# Reading a nanobody interface on a PqqD family protein

An aspartate on one helix of our target, a PqqD family protein from an Omnitrophica bacterium, meets charged, polar and hydrophobic binder side chains all at once. Beside it lie a leucine-rich patch and a tyrosine-rich strand. The binder is a nanobody of 124 residues, numbered sequentially rather than by an antibody scheme.

Target sequence: MDLSQRYTIDKDKVTYRIIDNEAVILNLDNGYYYSLNEVGTRIWEAIDKQKDLSQILNFLKEEHQLPERQLKSDLMGLVKDLEKEELIGTYEPQQRLAGLHKITA

Starting nanobody: QVQLVESGGGSVQAGGSLRLSCAASGSTSRINAMAWFRQAPGKGREGVAVIQNGRPAYDAVKGRFTISQDNAKNTLYLQMNSLKPEDTAMYYCAAKASLLNIPPVGDPSYYNYWGQGTQVTVSS

Co-folded model of the target and the binder:
């Protein structure tokens, strides 16, 4: 897992709300609800804003007085869990369409 | 890193009771779920009970085993009553350390820390 890696949230498959600074996430494919604490929610929001992992780690280092190794372990662990549950995927450049929309609403 | 050490296993006659303990140490603040698993000879590991966010969330042996937790001592317990020979197995403590709360599961692949196990043997 490379710190320059970006992940995305596929809004067709995943929806979420933030209530009192904690995300509640629904995976529409499996019907499961998930939750994140405040730290996890900040990471989730940064992923949704297309920050790479190094940007997220730097942001966490400024907000917390924890050793960098702990913050990196937390970040990487969360990303792994989010991927396993199919809540995020690898960032894909926007697919260029030759005058046609590949996916219709 | 999290270390888990089980204790309390042993031999007991059918109908008896045992209490298993699991001491957690290291970086325990990220643990959001703990569980007991067991493995009988020739079988896969199966979930026995799960505690998530301080609350029991899964119980495969309903009514006979009780999972509980002492957060002040970072200790997980399994009270095993009315033991049967079919409960004979190696019992493992497991923990999930994650910022993501997931549905409670008896699937061993969701747990990222494991103890070495403690043997429980129930004789007829």
């Amino acid at each position: 897992m490379d710190l320059s890696q970006r992940y995305t949230i596929d809004k067709d498959k995943v929806t979420y709300r933030i209530i009192d600074n904690e995300a509640v996430i629904l995976n529409l494919d499996n019907g499961y609800y998930y939750s994140l604490n405040e730290v996890g929610t900040r990471i989730w929001e940064a992923i949704d804003k297309q920050k790479d992992l190094s940007q997220i780690l730097n942001f966490l280092k400024e907000e917390h007085q924890l050793p960098e190794r702990q913050l990196k372990s937390d970040l990487m662990g969360l990303v792994k869990d989010l991927e396993k549950e199919e809540l995020i995927g690898t960032y894909e450049p926007q697919q260029r369409l030759a005058g046609l929309h590949k996916i219709t609403a | 890193q999290v270390q888990l050490v089980e204790s309390g296993g042993g031999s007991v006659q059918a109908g008896g009771s045992l209490r298993l303990s699991c001491a957690a140490s290291g970086s325990t603040s990220r643990i959001n779920a703990m569980a007991w698993f067991r493995q009988a000879p020739g079988k896969g590991r199966e979930g026995v009970a799960v505690i998530q966010n301080g609350r029991p969330a899964y119980d495969a042996v309903k009514g006979r085993f009780t999972i509980s937790q002492d957060n002040a001592k970072n200790t997980l317990y399994l009270q095993m009553n009315s033991l049967k020979p079919e409960d004979t197995a190696m019992y493992y403590c497991a923990a999930k350390a994650s910022l993501l709360n997931i549905p409670p599961v008896g699937d061993p692949s969701y747990y990222n820390y494991w103890g070495q196990g403690t043997q429980v043997t129930v004789s007829s």

Every structure and outcome here is a computational prediction about the interface, and none is a measurement.

The aspartate is the target's Asp81. In the starting design it forms a salt bridge with Lys96, accepts a hydrogen bond from Ser98 and lies against Leu100, all in the nanobody's CDR3 loop. Farther along that loop, residues 101 to 103 follow the target's strand, and Ser109 and Tyr110 reach its Lys84. From CDR1, Arg30 pairs with the target's Asp74.

All mutations are in the nanobody. Each mutant is compared with the parent, meaning the best design so far.

## The hydrophobic patch

We begin with Leu100→Phe. The leucine nestles among the target's Tyr34, Leu36, Asp81, Leu82 and Leu87. The mutant is predicted to bind more weakly, and the starting design remains the parent. No reliable binding arrangement emerges, so there are no new contacts to read. A plausible inference is that this space fits a branched aliphatic side chain better than a broad, rigid ring.

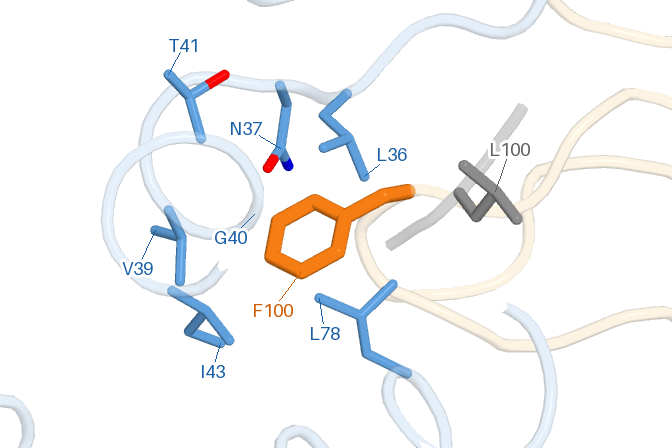
Leu100→Phe laid onto the parent's pose near the target's Leu36, Gly40 and Leu78, with the old side chain gray, the new one orange and target residues blue. Only one of the repeated predictions is pictured each time, with dashes for its possible hydrogen bonds; only those that persist from model to model count as bonds in the text.

## CDR3 along the strand and helix

Pro104→Asn changes a CDR3 residue that has no lasting contact with the target. Predicted binding becomes much tighter, and this mutant is the new parent. Asn104 rests against the target's Tyr32, while the binder's Tyr110 gains both packing and a hydrogen bond with Glu85. Proline restricts the backbone, so removing it may let the loop settle differently, with benefits several residues away.

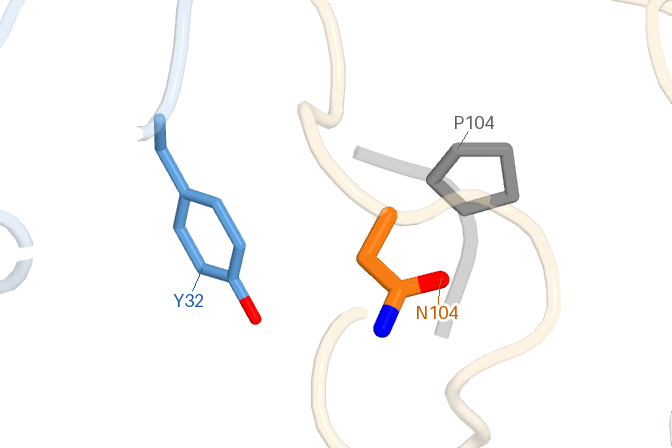
Pro104→Asn beside the target's Tyr32.

Next door, Pro103→Met replaces a ring that lies against the target's Tyr32 and Tyr34. This mutant is expected to bind more weakly and is set aside. Methionine only grazes Tyr32 and Tyr33, and although the binder's Ile102 picks up Tyr34, Tyr110 loses its hold on Glu85. Proline often packs well on aromatic rings, and here it probably also shapes the loop.

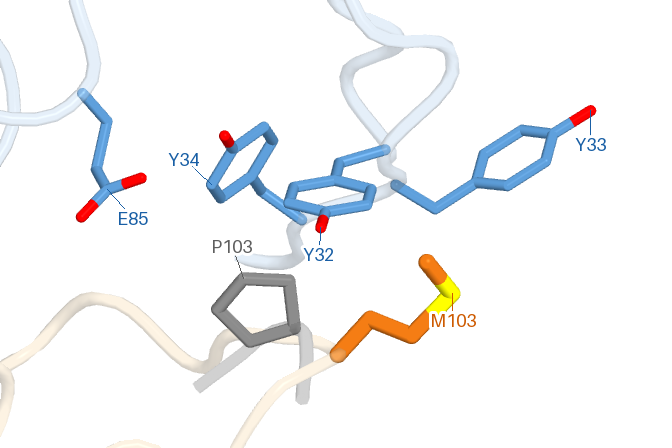
Pro103→Met with the target's Tyr32, Tyr33, Tyr34 and Glu85.

Tyr110→Arg alters the CDR3 residue that now leans on the target's Glu85 and hydrogen-bonds to it. The prediction is for far weaker binding, so tyrosine stays. Arginine does form a salt bridge with Glu85, and Ile102 gains contact with Tyr34, but the ring's packing is gone. A charge pair must compete with water, and this one apparently cannot replace the combination of ring and hydroxyl.

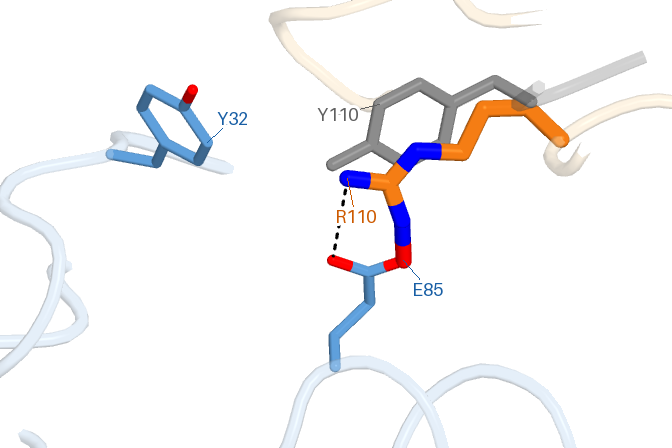
Tyr110→Arg with the target's Tyr32 and Glu85.

Now consider Asn101→Ile. The asparagine sits against Ser35 on the target's strand, and their backbones share a hydrogen bond. With isoleucine, the nanobody is predicted to bind much more weakly, and the parent is unchanged. Both Ser35 contacts survive and Ile102 meets Tyr34, but the salt bridge from Lys96 to Asp81 disappears. A wholly nonpolar side chain may sit poorly beside the serine and shift the loop.

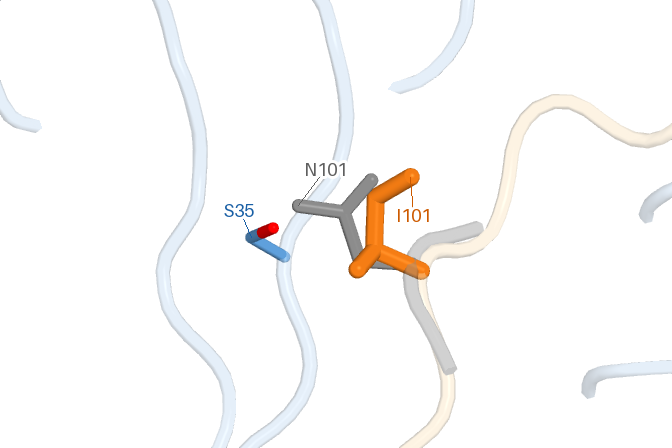
Ile replacing Asn101, next to the target's Ser35.

Ser109→Arg lengthens a CDR3 residue that, in this parent, only brushes the target's Lys84. Modelled binding is far weaker, and we keep the serine. The mutant shows a hydrogen bond to Lys84 that involves backbone, along with Ile102 packing on Tyr34. Those gains do not explain the loss, though bringing a long, positive side chain close to a lysine could be costly.

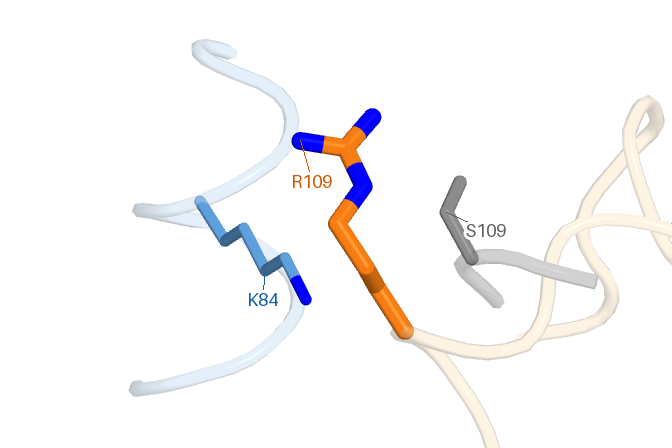
Ser109→Arg near the target's Lys84.

Ile102→Pro concerns a residue that touches the target's Tyr34 in the starting design but has no stable contact in the current parent. The mutant is predicted to bind far more weakly and goes no further. Pro102 makes only glancing contact with Tyr34. The likelier cause lies in the backbone: proline removes an amide hydrogen and restricts rotation right beside the residue that pairs with the strand.

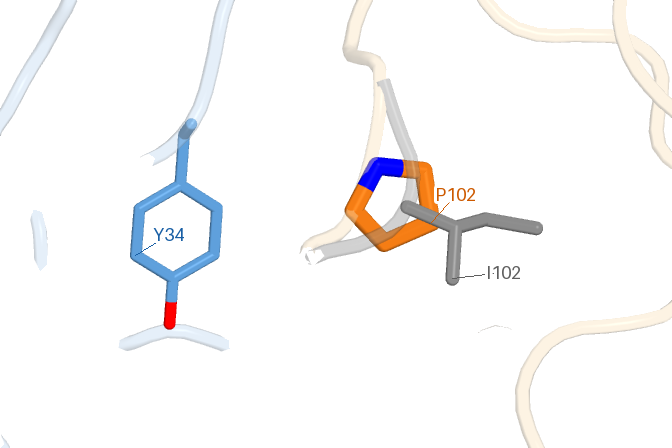
Ile102→Pro alongside the target's Tyr34.

Asn101→Phe returns to that pairing residue, with its packing and backbone hydrogen bond at the target's Ser35. Weaker binding is predicted, so the parent stands. Phenylalanine preserves both contacts, and Ser109 and Tyr110 engage Lys84. However, Lys96 parts from Asp81 and Leu100 from Leu87. The ring seems to be accommodated at the expense of contacts around the hydrophobic patch.

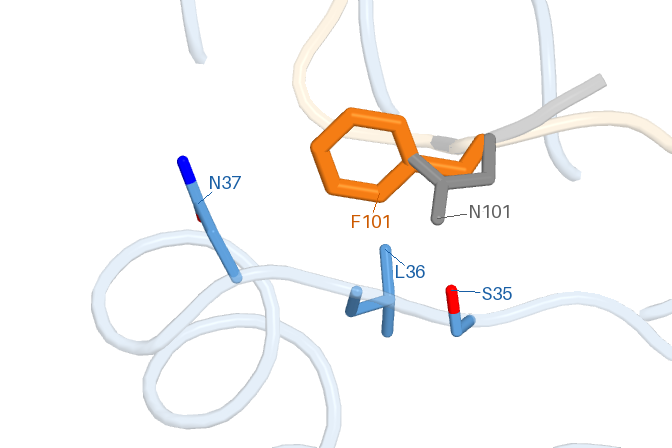
Asn101→Phe with the target's Ser35, Leu36 and Asn37.

Asn101→His puts a polar ring in place of the same amide against Ser35. This mutant is computed to bind more weakly than the parent, which is retained. Histidine keeps the backbone bond and adds a hydrogen bond to Ser35. Elsewhere, Leu99 reaches the target's Val39, Ile102 reaches Tyr34 and Ser109 bonds to Lys84, while Leu100 again loses Leu87. Perhaps a ring of either kind is too bulky here. Notice that added contacts need not add up to a better design.

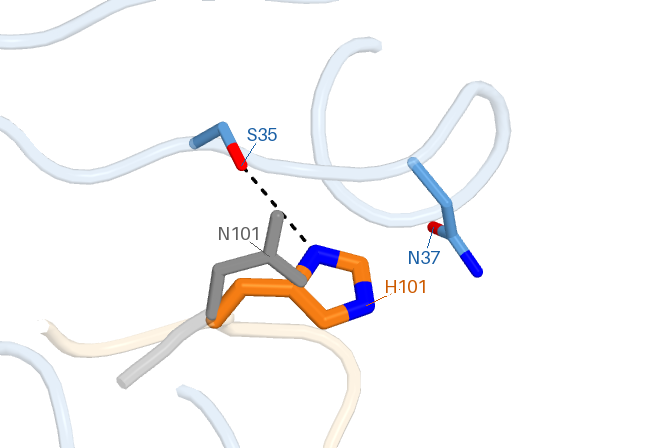
Asn101→His with the target's Ser35 and Asn37.

## Around the aspartates, and back along CDR3

Ala97→Gly removes a methyl group from a CDR3 residue at the fringe of the target's Asp81. Binding is predicted to weaken, and alanine is kept. Glycine has the same marginal contact, so the interface offers no explanation. Its extra flexibility may make the segment between Lys96 and Ser98 harder to hold in place.

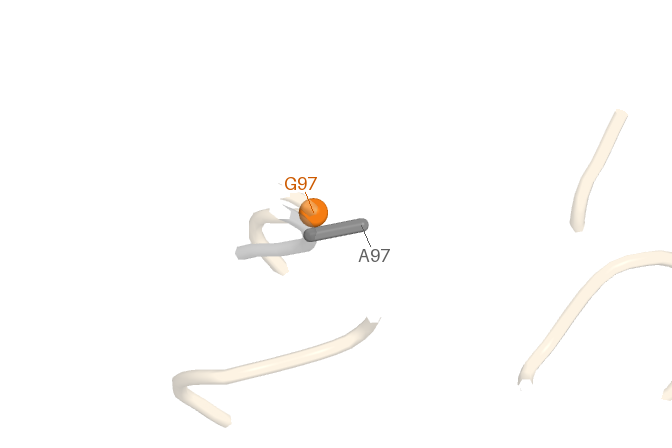
Ala97→Gly, with no target residue close enough to be drawn.

In CDR1, Ser29→Phe enlarges a residue that has no consistent target contact but neighbors Arg30, the partner of the target's Asp74. The mutant is expected to bind much more weakly and is dropped. Phenylalanine finds a surface to rest on at the target's Gln70, which does not account for the result. A large hydrophobic ring may simply be ill suited to this polar stretch of helix.

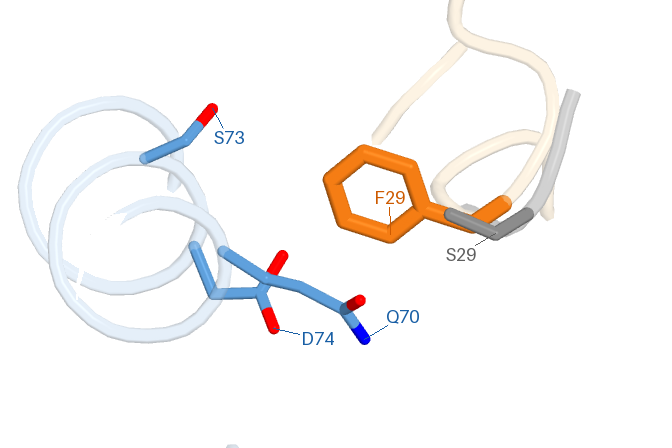
Ser29→Phe near the target's Gln70, Ser73 and Asp74.

Ser98→Ile takes away the CDR3 hydroxyl whose residue hydrogen-bonds to the target's Asp81. Here predicted binding is far weaker, leaving the parent in place. The complex has no dependable modelled pose. Isoleucine's side chain cannot donate a hydrogen bond, and it would probably crowd a carboxylate that needs polar partners.

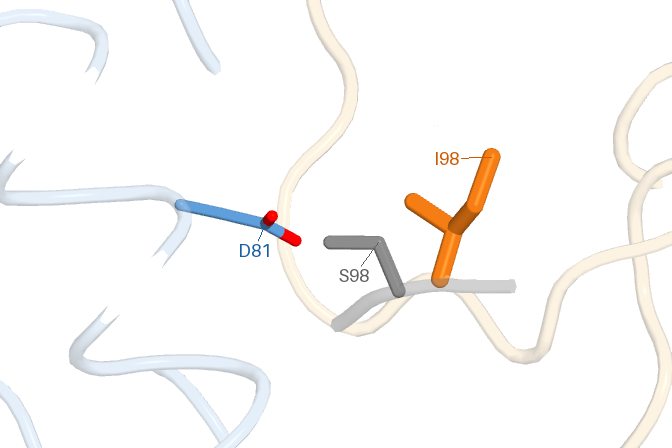
Ser98→Ile at the target's Asp81.

Tyr110→Ala trims the side chain that provides packing and a hydrogen bond at the target's Glu85. The nanobody is predicted to bind much more weakly, so Tyr110 remains. Alanine makes no sustained contact, and a new hydrogen bond from Ser29 to Gln70 does not compensate. Together with the arginine mutant, this suggests that the tyrosine side chain itself matters, although neither separates the ring's contribution from the hydroxyl's.

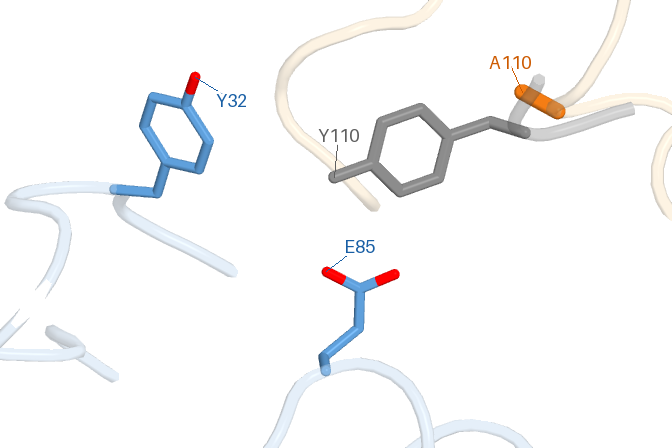
Tyr110→Ala with the target's Tyr32 and Glu85.

Ser98→Asp swaps the serine that bonds to the target's Asp81 for a short, acidic residue. Much weaker binding is the computed result, and serine is retained. As with isoleucine, the mutant cannot be placed on the target with confidence. Neighboring carboxylates would be expected to repel, and both substitutions are consistent with a need for a small hydrogen-bond donor.

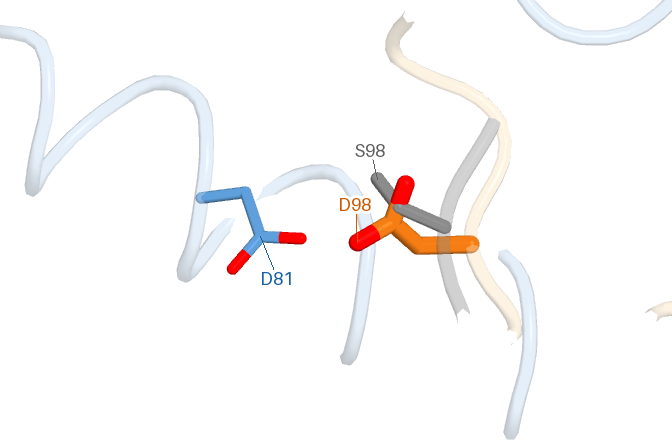
Asp replacing Ser98, facing the target's Asp81.

## The patch and the strand edge

Leu100→Tyr brings a ring and a hydroxyl to the position enclosed by the target's Tyr34, Leu36, Asp81, Leu82 and Leu87. This mutant is predicted to bind far more weakly, and leucine stays. No trustworthy pose is available to inspect. Tyrosine presumably shares phenylalanine's shape problem, and the larger loss may reflect its extra length or the cost of burying a hydroxyl among leucines.

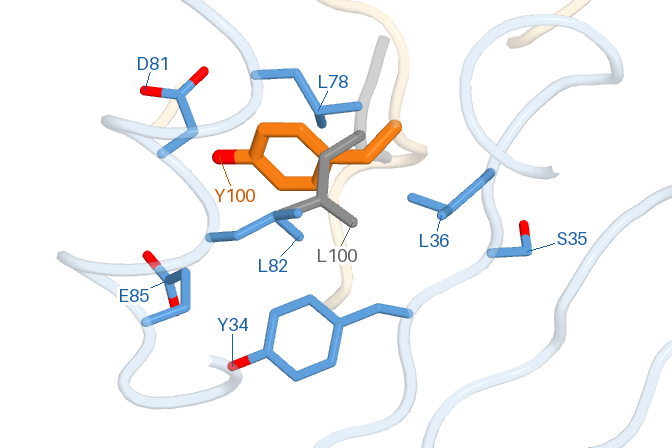
Leu100→Tyr among the target's Tyr34, Ser35, Leu36, Leu78, Asp81, Leu82 and Glu85.

Asn101→Thr changes the residue that lies against the target's Ser35 and pairs with its backbone. The mutant is predicted to bind more tightly and becomes the parent, carrying Asn104 with it. Threonine keeps both contacts and adds a hydrogen bond to the backbone of Ser35. The binder's Leu99 also gains a backbone-to-backbone bond with the target's Asn37, extending the pairing.

Compare the residues tried here. Isoleucine is β-branched like threonine, so branching alone is not enough, and histidine is polar, so neither is polarity. The likely advantage is a compact side chain with a hydroxyl close to the main chain.

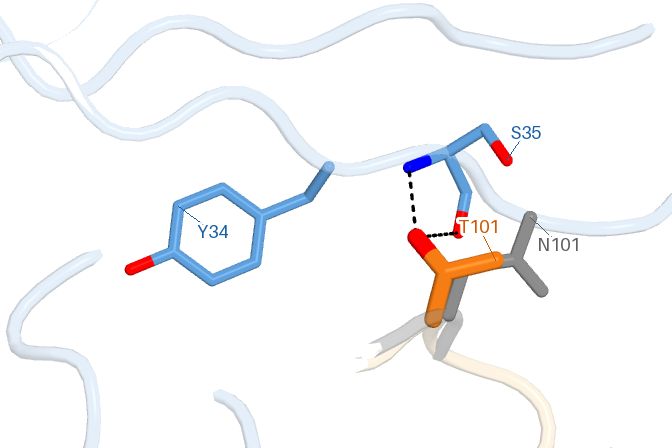
Asn101→Thr with the target's Tyr34 and Ser35.

## The CDR1 flank

Ser29→Tyr replaces the CDR1 serine, which still has no regular partner on the target. Predicted binding is much weaker, and the parent is kept. Tyrosine lies against Gln70 and hydrogen-bonds to Asp74, but Thr101 loses its added bond to the Ser35 backbone and Tyr110 loses Glu85. Since phenylalanine also fares badly, a bulky ring on this flank may disturb how the nanobody sits on the target.

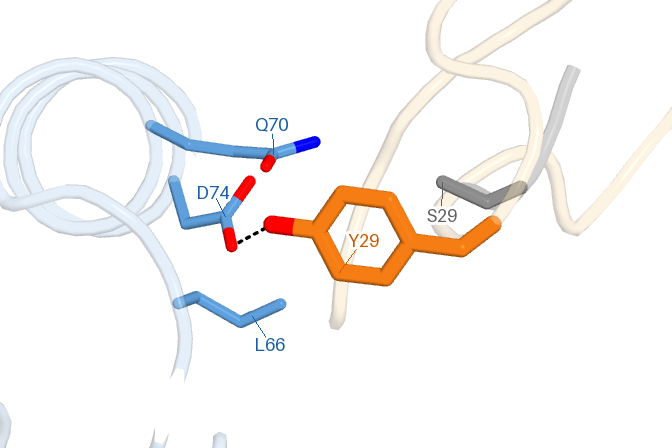
Ser29→Tyr with the target's Leu66, Gln70 and Asp74.

## What the target asks of a binder

The best design overall is Pro104→Asn/Asn101→Thr, which is predicted to bind much more tightly than the starting nanobody and has a confidently modelled interface.

Final nanobody: QVQLVESGGGSVQAGGSLRLSCAASGSTSRINAMAWFRQAPGKGREGVAVIQNGRPAYDAVKGRFTISQDNAKNTLYLQMNSLKPEDTAMYYCAAKASLLTIPNVGDPSYYNYWGQGTQVTVSS

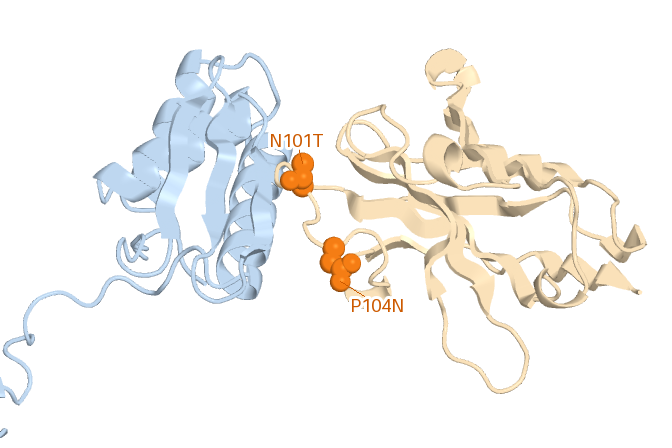
The whole final complex, with the target pale blue, the binder pale orange and the changed side chains at 101 and 104 as orange spheres.

The predictions favor a CDR3 that combines hydrophobic fit with backbone pairing. Leucine at 100 fills the space by the target's Tyr34, Leu36, Asp81 and Leu82, and a small hydroxyl side chain at 98 suits Asp81. Threonine is the best residue tried at 101, opposite Ser35. Proline at 103 lies against Tyr32 and Tyr34, and tyrosine at 110 supplies packing and a hydrogen bond at Glu85. Asparagine is preferred to proline at 104, perhaps through loop shape, since it is not among the final design's steady contacts.

The binder's Arg30 and Lys96 form salt bridges with Asp74 and Asp81, and Leu99 covers Gly40 and Leu78 while pairing with Asn37. These positions are never mutated, so the case for them rests on the modelled contacts alone.

The predictions argue against aromatic rings at 29, 100 and 101, isoleucine at 98 or 101, an acid at 98 and arginine at 109 or 110. They also disfavor glycine at 97, proline at 102, methionine at 103 and alanine at 110. Above all, they favor compact side chains along the strand and beside Asp81, and new contacts that leave the existing CDR3 interactions intact.